Substitutions in an antibody Fv against a DUF1659 protein

The target is a DUF1659 domain-containing protein from Vagococcus lutrae: MKEWISNQVELHFAVDGEEKMKKQTISNIIQNPAESDVLAYARLIERLVPEKMNLDSTVLVEKTRFTA

The starting Fv, numbered sequentially along each chain, is: VH: QVQLVQSGGEVKKPGASVKVSCKASGYTSDFNLISWVRQAPGQGLEWMGWINDMFDHANYEQKFQGRVTMTTDTSTGTAYMELRSLTSDDTAVYYCARLEVYPRGEDAMLAMAVWGQGTTVTVSS VL: DIQLTQSPDSLAVSLGERATINCKSSQSLLYEIANGDALAWYQQKPGQPPKLLIYWASDRASGVPDRFSGSGSGTDFTLTISSLQAEDVAVYYCQQDYTTPYTFGGGTKVDIK

This is the structural model for those sequences.
Amino acid sequence: MKEWISNQVELHFAVDGEEKMKKQTISNIIQNPAESDVLAYARLIERLVPEKMNLDSTVLVEKTRFTA
Amino acid sequence: QVQLVQSGGEVKKPGASVKVSCKASGYTSDFNLISWVRQAPGQGLEWMGWINDMFDHANYEQKFQGRVTMTTDTSTGTAYMELRSLTSDDTAVYYCARLEVYPRGEDAMLAMAVWGQGTTVTVSS
Amino acid sequence: DIQLTQSPDSLAVSLGERATINCKSSQSLLYEIANGDALAWYQQKPGQPPKLLIYWASDRASGVPDRFSGSGSGTDFTLTISSLQAEDVAVYYCQQDYTTPYTFGGGTKVDIK
Repeated sequence: MKEWISNQVELHFAVDGEEKMKKQTISNIIQNPAESDVLAYARLIERLVPEKMNLDSTVLVEKTRFTA
Repeated sequence: QVQLVQSGGEVKKPGASVKVSCKASGYTSDFNLISWVRQAPGQGLEWMGWINDMFDHANYEQKFQGRVTMTTDTSTGTAYMELRSLTSDDTAVYYCARLEVYPRGEDAMLAMAVWGQGTTVTVSS
Repeated sequence: DIQLTQSPDSLAVSLGERATINCKSSQSLLYEIANGDALAWYQQKPGQPPKLLIYWASDRASGVPDRFSGSGSGTDFTLTISSLQAEDVAVYYCQQDYTTPYTFGGGTKVDIK
């Protein structure tokens, strides 16, 4: 049996003056989100964070369960 | 539907502070952005700032920088705006508004889709 | 800071006639990737909080009647009420969402002639 469980979007920020990247997760993403909507949300959030944070990448994380 | 319910009206003396609450029904732990807007009697709308609970980050209009503090309590779904060192010029109705995201192409804008009922703050000696 | 200038300050229009409200921005509000302008219109009836009418300069918010339409691009924007109804008596504000501070226009009061 195949069962979709959840989607998340991870936003990965490079932070000026820091060596490690910061990750923020947006939960409760619908199944099969439109790529343009994911990119639009990421672009918006980049404008809302402190100026020292720069969006490096956006990652869609899908979780699906398989049972025999 | 999201609804915003604000705390009751207040009468303050010059030099005092006021803290207005804005409780959201349906408030989520994911991305929430609350603006505060005030309106003096017979005047237009004045944006005061916003708070982003995802990054615990607030942006204040220059006029209010140093006098205003905006916070959130995600456990209760409540946003707060505290304005200090009040003068009679601060007499106004204070609104909270939830910003909603409107995608278009690979970009988005914000707009104030849901407004609280307003809180009247009167500053008089 | 982006300044928004509305005109006229007030407007009296007969029932069923067209009302036209202008908003001019001190700089372009265009998001090129969206091919859209970050401008919103709000309606505020007496004793009520503002209500969102238009976003992206021309897109109607949910539940907003078809008689409300937004147009324009760059720096010049217009809200049109094609056939004024009694319930449309209000003050109308434009607002830019291009950059903070998210400034409002000064408002345009619409009354019935």

All structures and binding effects here are computed rather than measured, and may be mistaken.

Consider heavy-chain D30→A + heavy-chain E106→D + light-chain Y31→S. In the starting design, our reference, D30 touches target S27, E106 lies against target S36 and L39 while its backbone hydrogen-bonds to R43, and Y31 packs and hydrogen-bonds with target R47. The combination tends to worsen predicted binding. No reliable pose emerges, and the loss cannot be assigned to any one of these shortened side chains.

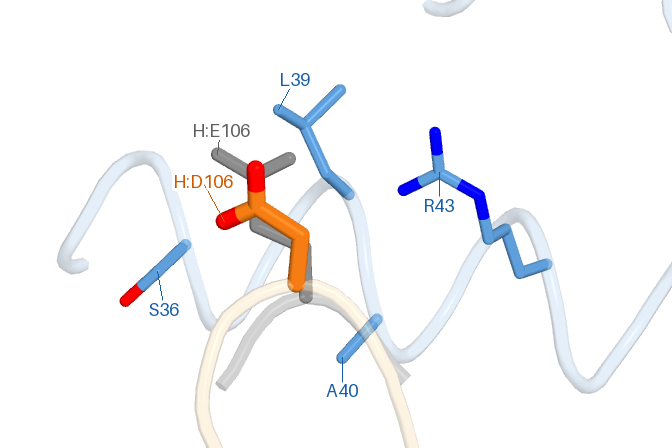
Heavy-chain E106→D beside target S36, L39, A40 and R43, with the old side chain gray, the new one orange and target residues blue. The close-ups each come from a single predicted structure, whose polar contacts are dashed; the discussion ignores those that don't recur across predictions.

Heavy-chain L110, in CDR-H3, rests on the target's helical L44 and L48. Within the binder, the L110→W change decreases predicted affinity. Again the pose is uncertain. A plausible explanation is that tryptophan's large, rigid ring does not fit where the leucines meet.

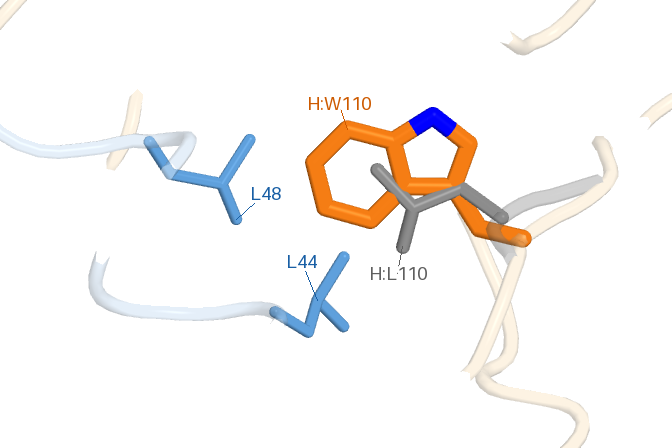
Heavy-chain L110→W near target L44 and L48, with the variant laid onto the earlier pose.

Heavy-chain V101, in the same loop, contacts target Y41 and L44. V101→I is expected to improve binding, and becomes the reference. Isoleucine keeps both partners, and its extra carbon may fill this hydrophobic spot more fully. Elsewhere, heavy-chain D30 gains target T25, while heavy-chain L33 and F55 lose target L48 and F13 respectively, so the contacts give no clear explanation.

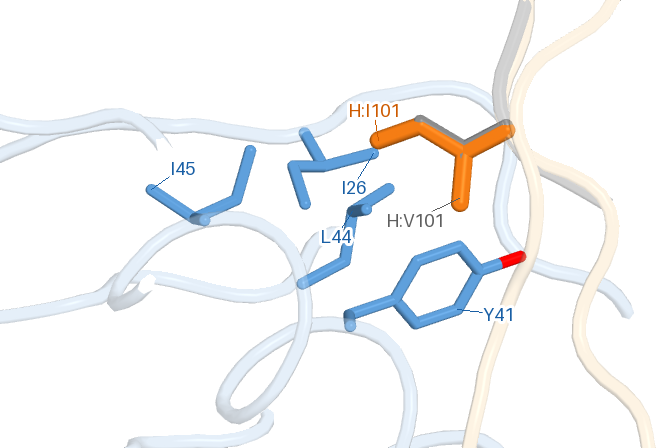
Heavy-chain V101→I among target I26, Y41, L44 and I45, with the old binder laid onto the new pose.

Heavy-chain N52, in CDR-H2, only grazes target Q24. Should the binder carry N52→S, its predicted affinity holds about steady, and the reference stays. Serine makes no lasting contact, suggesting that neither small polar residue contributes much here.

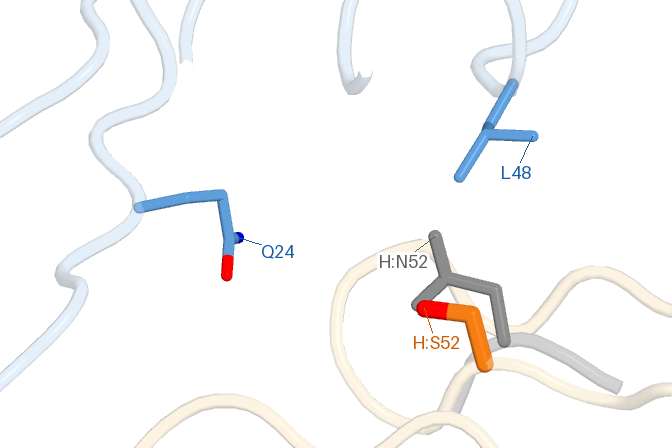
Heavy-chain N52→S near target Q24 and L48.

Light-chain I33, in CDR-L1, leans against target R43. For this target, I33→G is predicted to be strongly unfavorable. Glycine loses that contact, heavy-chain E106 leaves target L39, and heavy-chain D107 loses both its packing with target R43 and its salt bridge to R47. Arginine has a nonpolar stem beneath its charged tip, and isoleucine may steady that stem and the CDR-H3 contacts around it.

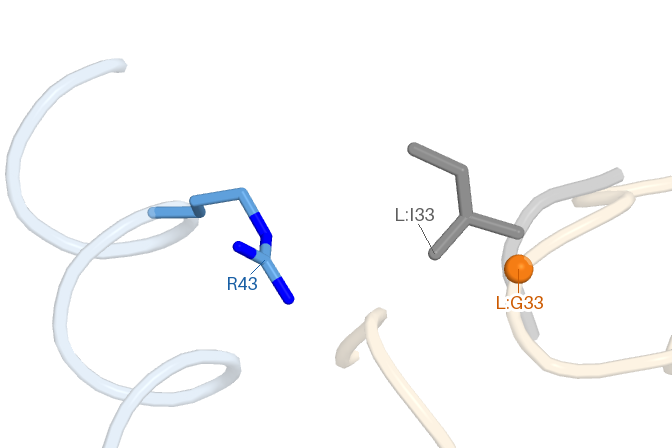
Light-chain I33→G beside target R43.

Now consider heavy-chain I101→Q + G105→S + E106→D. I101 sits against target Y41 and L44, G105 skims target S36, D37 and A40, and E106 engages target S36, L39 and R43. Predicted binding is much worse, with no dependable pose. Placing a polar amide on a hydrophobic patch could be costly, but this variant cannot separate that effect from the other two.

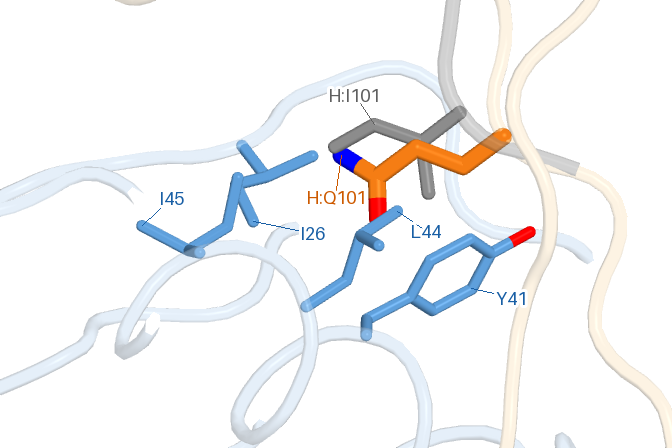
Heavy-chain I101→Q near target I26, Y41, L44 and I45.

Heavy-chain N52→F replaces the asparagine at the edge of target Q24. The change increases predicted affinity and is carried into the reference. The ring packs against target I45 and L48, while heavy-chain D30 shifts from target T25 to I26 and S27, hydrogen-bonding to the S27 backbone. Phenylalanine probably covers hydrophobic surface that asparagine and serine leave unused.

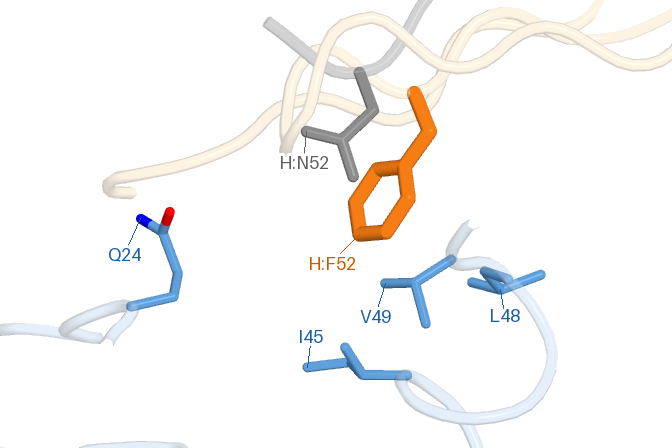
Heavy-chain N52→F among target Q24, I45, L48 and V49.

Heavy-chain H57, also in CDR-H2, touches V49 and P50 in a target loop. H57→N is expected to leave binding roughly as is, and is not kept. Asparagine retains P50, gives up V49 and hydrogen-bonds to the backbone of target L48. The new bond may simply offset the lost packing.

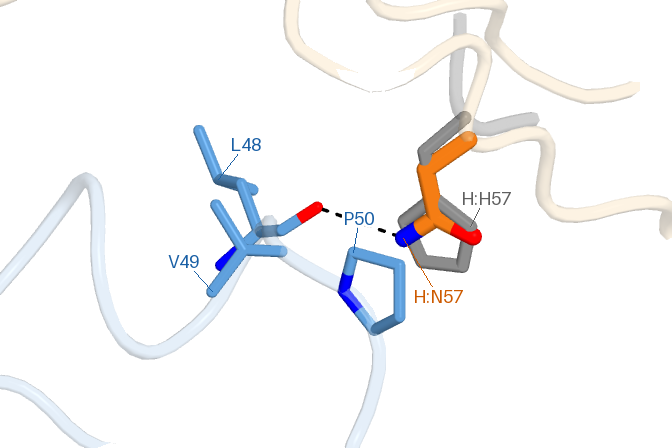
Heavy-chain H57→N beside target L48, V49 and P50.

Heavy-chain H57→Y + heavy-chain I101→V + light-chain I33→G alters three contact sites: H57 on target V49 and P50, I101 on target Y41, L44 and now I45, and I33 on target R43. With all three, predicted affinity falls sharply. Tyrosine adds target L48, but valine loses I45, glycine loses R43, and heavy-chain E106 comes away from target S36 and L39. I33→G is the leading suspect, given its large effect alone; the tyrosine's own value remains unknown.

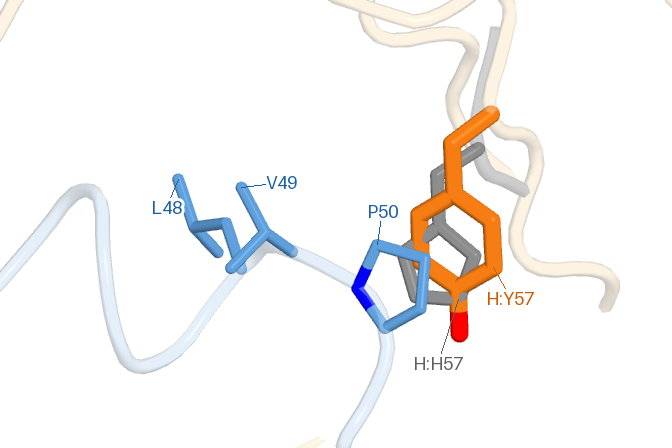
Heavy-chain H57→Y beside target L48, V49 and P50.

Heavy-chain G105, in CDR-H3, lies just within reach of target S36, D37 and A40. G105→S alone has essentially no predicted effect, so glycine stays. Serine brushes the same residues just as lightly. There seems to be room for a small side chain, but little for it to gain.

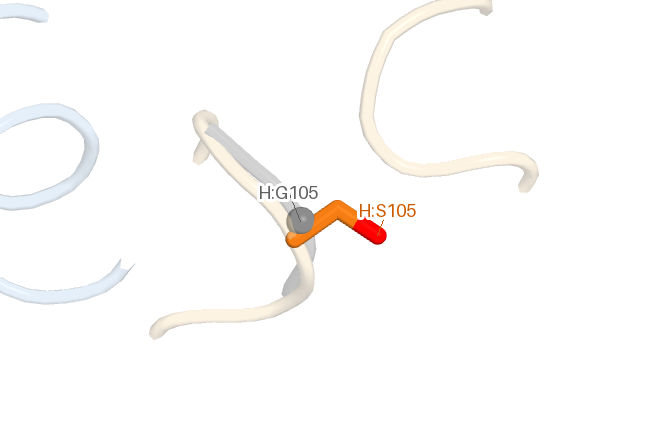
Close-up of heavy-chain G105→S.

Consider heavy-chain E106→D by itself, at the glutamate that lies along target S36 and L39 and bonds through its backbone to R43. It tends to worsen predicted binding. Aspartate preserves the charge and the backbone bond but loses both packing contacts, so reach probably matters here. This substitution may also have contributed to the two earlier combinations containing it.

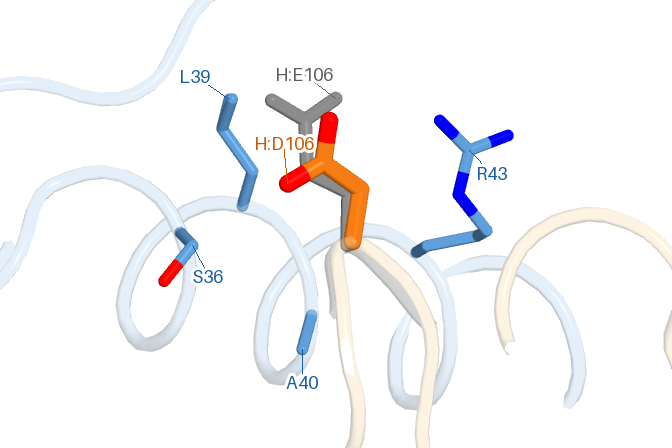
Heavy-chain E106→D beside target S36, L39, A40 and R43.

Light-chain Y102, in CDR-L3, has only a glancing contact with target L48. The Y102→I change decreases predicted affinity. Isoleucine makes no steady contact, and the bonds to target R47 rearrange: heavy-chain D107 and A108 lose theirs, while light-chain Y31 gains a hydrogen bond and light-chain D97 a salt bridge. The tyrosine may act indirectly, by supporting CDR-H3.

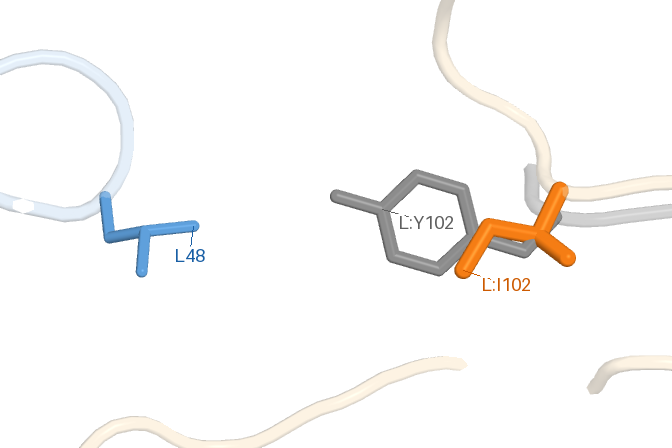
Light-chain Y102→I near target L48.

In heavy-chain S29→G + D53→N + I101→V, the first two residues have no stable target contact, while I101 meets target Y41, L44 and I45. The set is expected to improve binding, and becomes the reference. G29 and N53 still make no steady contact, and valine gives up I45. However, heavy-chain F31 trades target I26 for L48, heavy-chain L33 regains L48, and heavy-chain D30 moves its packing from target S27 to T25. Added flexibility or the removed charge might let CDR-H1 and CDR-H2 settle differently, but no single substitution can be credited. Isoleucine's earlier advantage may depend on its surroundings.

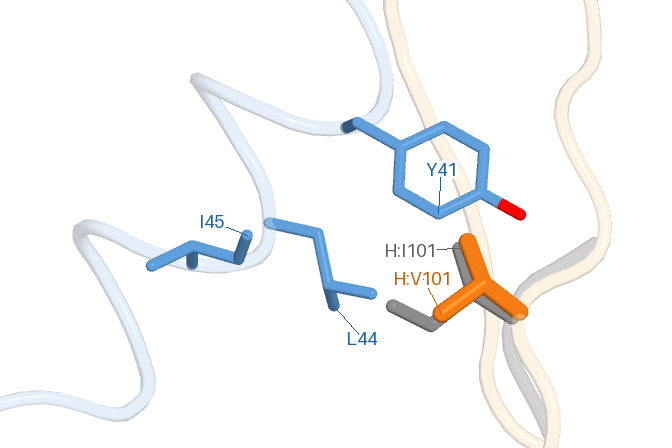
Heavy-chain I101→V beside target Y41, L44 and I45.

Light-chain I33→Q returns to the isoleucine lying against target R43. Should the binder carry it, predicted affinity falls. Glutamine scarcely touches R43, and heavy-chain P103 loses target Y41. Read alongside the glycine variant, this suggests that the site needs nonpolar bulk, which a flexible polar side chain supplies poorly.

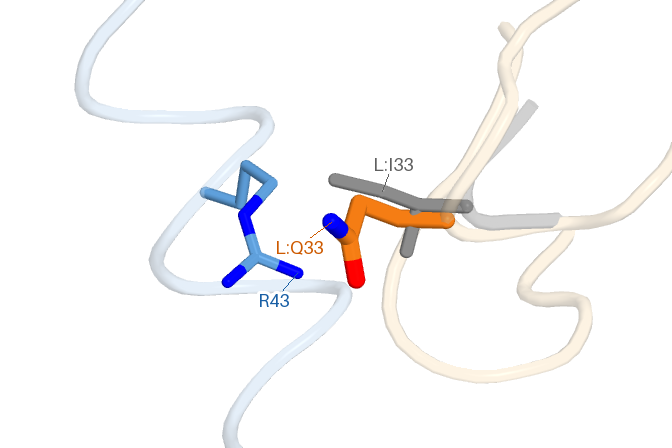
Light-chain I33→Q beside target R43.

Light-chain L30, in CDR-L1, has no consistent contact with the target. L30→I is predicted to be about neutral, and the reference is unchanged. Isoleucine also stays off the target, so the conservative swap probably has little to disturb.

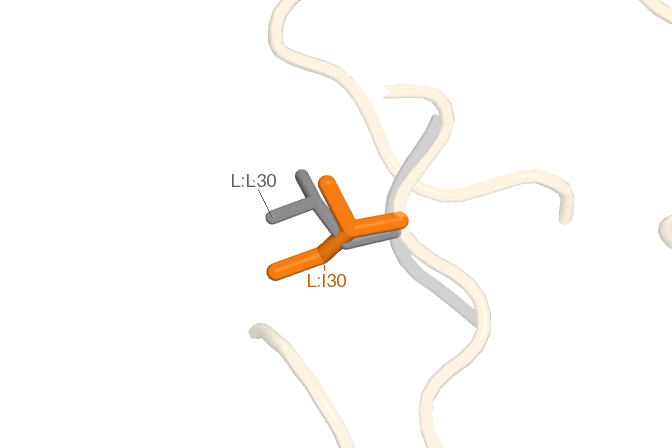
Close-up of light-chain L30→I.

Consider heavy-chain F52→V + H57→I + E106→F. F52 now covers target I45, L48 and V49, H57 touches target V49 and P50, and E106 engages target S36, L39 and R43. Predicted binding is much worse. Valine loses all of F52's contacts, isoleucine keeps those of H57, and phenylalanine retains S36 and L39 but not the backbone bond to R43. Heavy-chain D107 gains a salt bridge to target R43, while heavy-chain D30 and F31 lose packing. Removing the ring at 52 is a likely contributor, given its earlier benefit, although the other substitutions may share the cost.

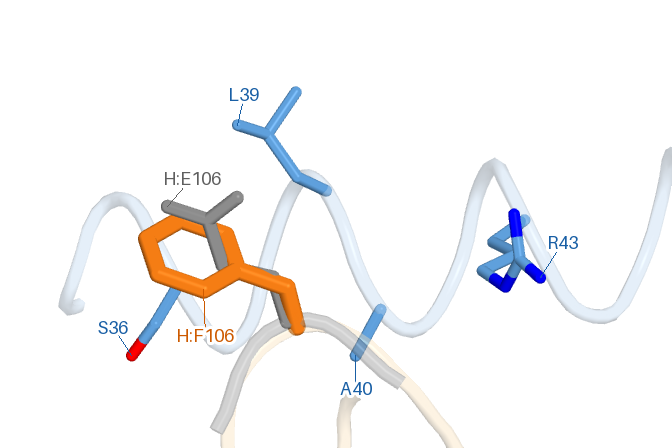
Heavy-chain E106→F beside target S36, L39, A40 and R43.

The best design overall carries heavy-chain S29→G + N52→F + D53→N, with position 101 back at valine. It has a confidently modelled interface and is predicted to bind much better than the starting Fv: VH: QVQLVQSGGEVKKPGASVKVSCKASGYTGDFNLISWVRQAPGQGLEWMGWIFNMFDHANYEQKFQGRVTMTTDTSTGTAYMELRSLTSDDTAVYYCARLEVYPRGEDAMLAMAVWGQGTTVTVSS VL: DIQLTQSPDSLAVSLGERATINCKSSQSLLYEIANGDALAWYQQKPGQPPKLLIYWASDRASGVPDRFSGSGSGTDFTLTISSLQAEDVAVYYCQQDYTTPYTFGGGTKVDIK

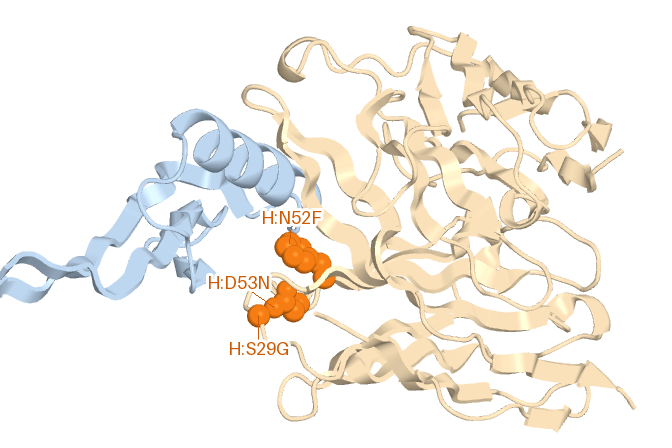
The final complex, with the target pale blue, the binder pale orange and side chains that differ from the start as orange spheres.

For this target, the predictions favor hydrophobic cover over the helix face formed by Y41, L44, I45 and L48, supplied by heavy-chain F31, L33, W50, F52, V101, A108 and L110. Heavy-chain 52 does best with a large aromatic ring, 101 accepts valine or isoleucine, and 110 prefers leucine to tryptophan. Heavy-chain M54, F55 and D30 extend the modelled interface onto the target's strands, though their individual contributions are untested.

Around target R43 and R47, the predictions favor nonpolar bulk at light-chain 33 and glutamate's reach at heavy-chain 106, alongside the heavy-chain D107 salt bridge and light-chain Y31 packing. They argue against glycine or glutamine at light-chain 33, aspartate at heavy-chain 106, and isoleucine in place of light-chain Y102, despite that tyrosine's slight contact. Heavy-chain 57 and 105 and light-chain 30 appear to tolerate modest changes, with little to gain from those tried.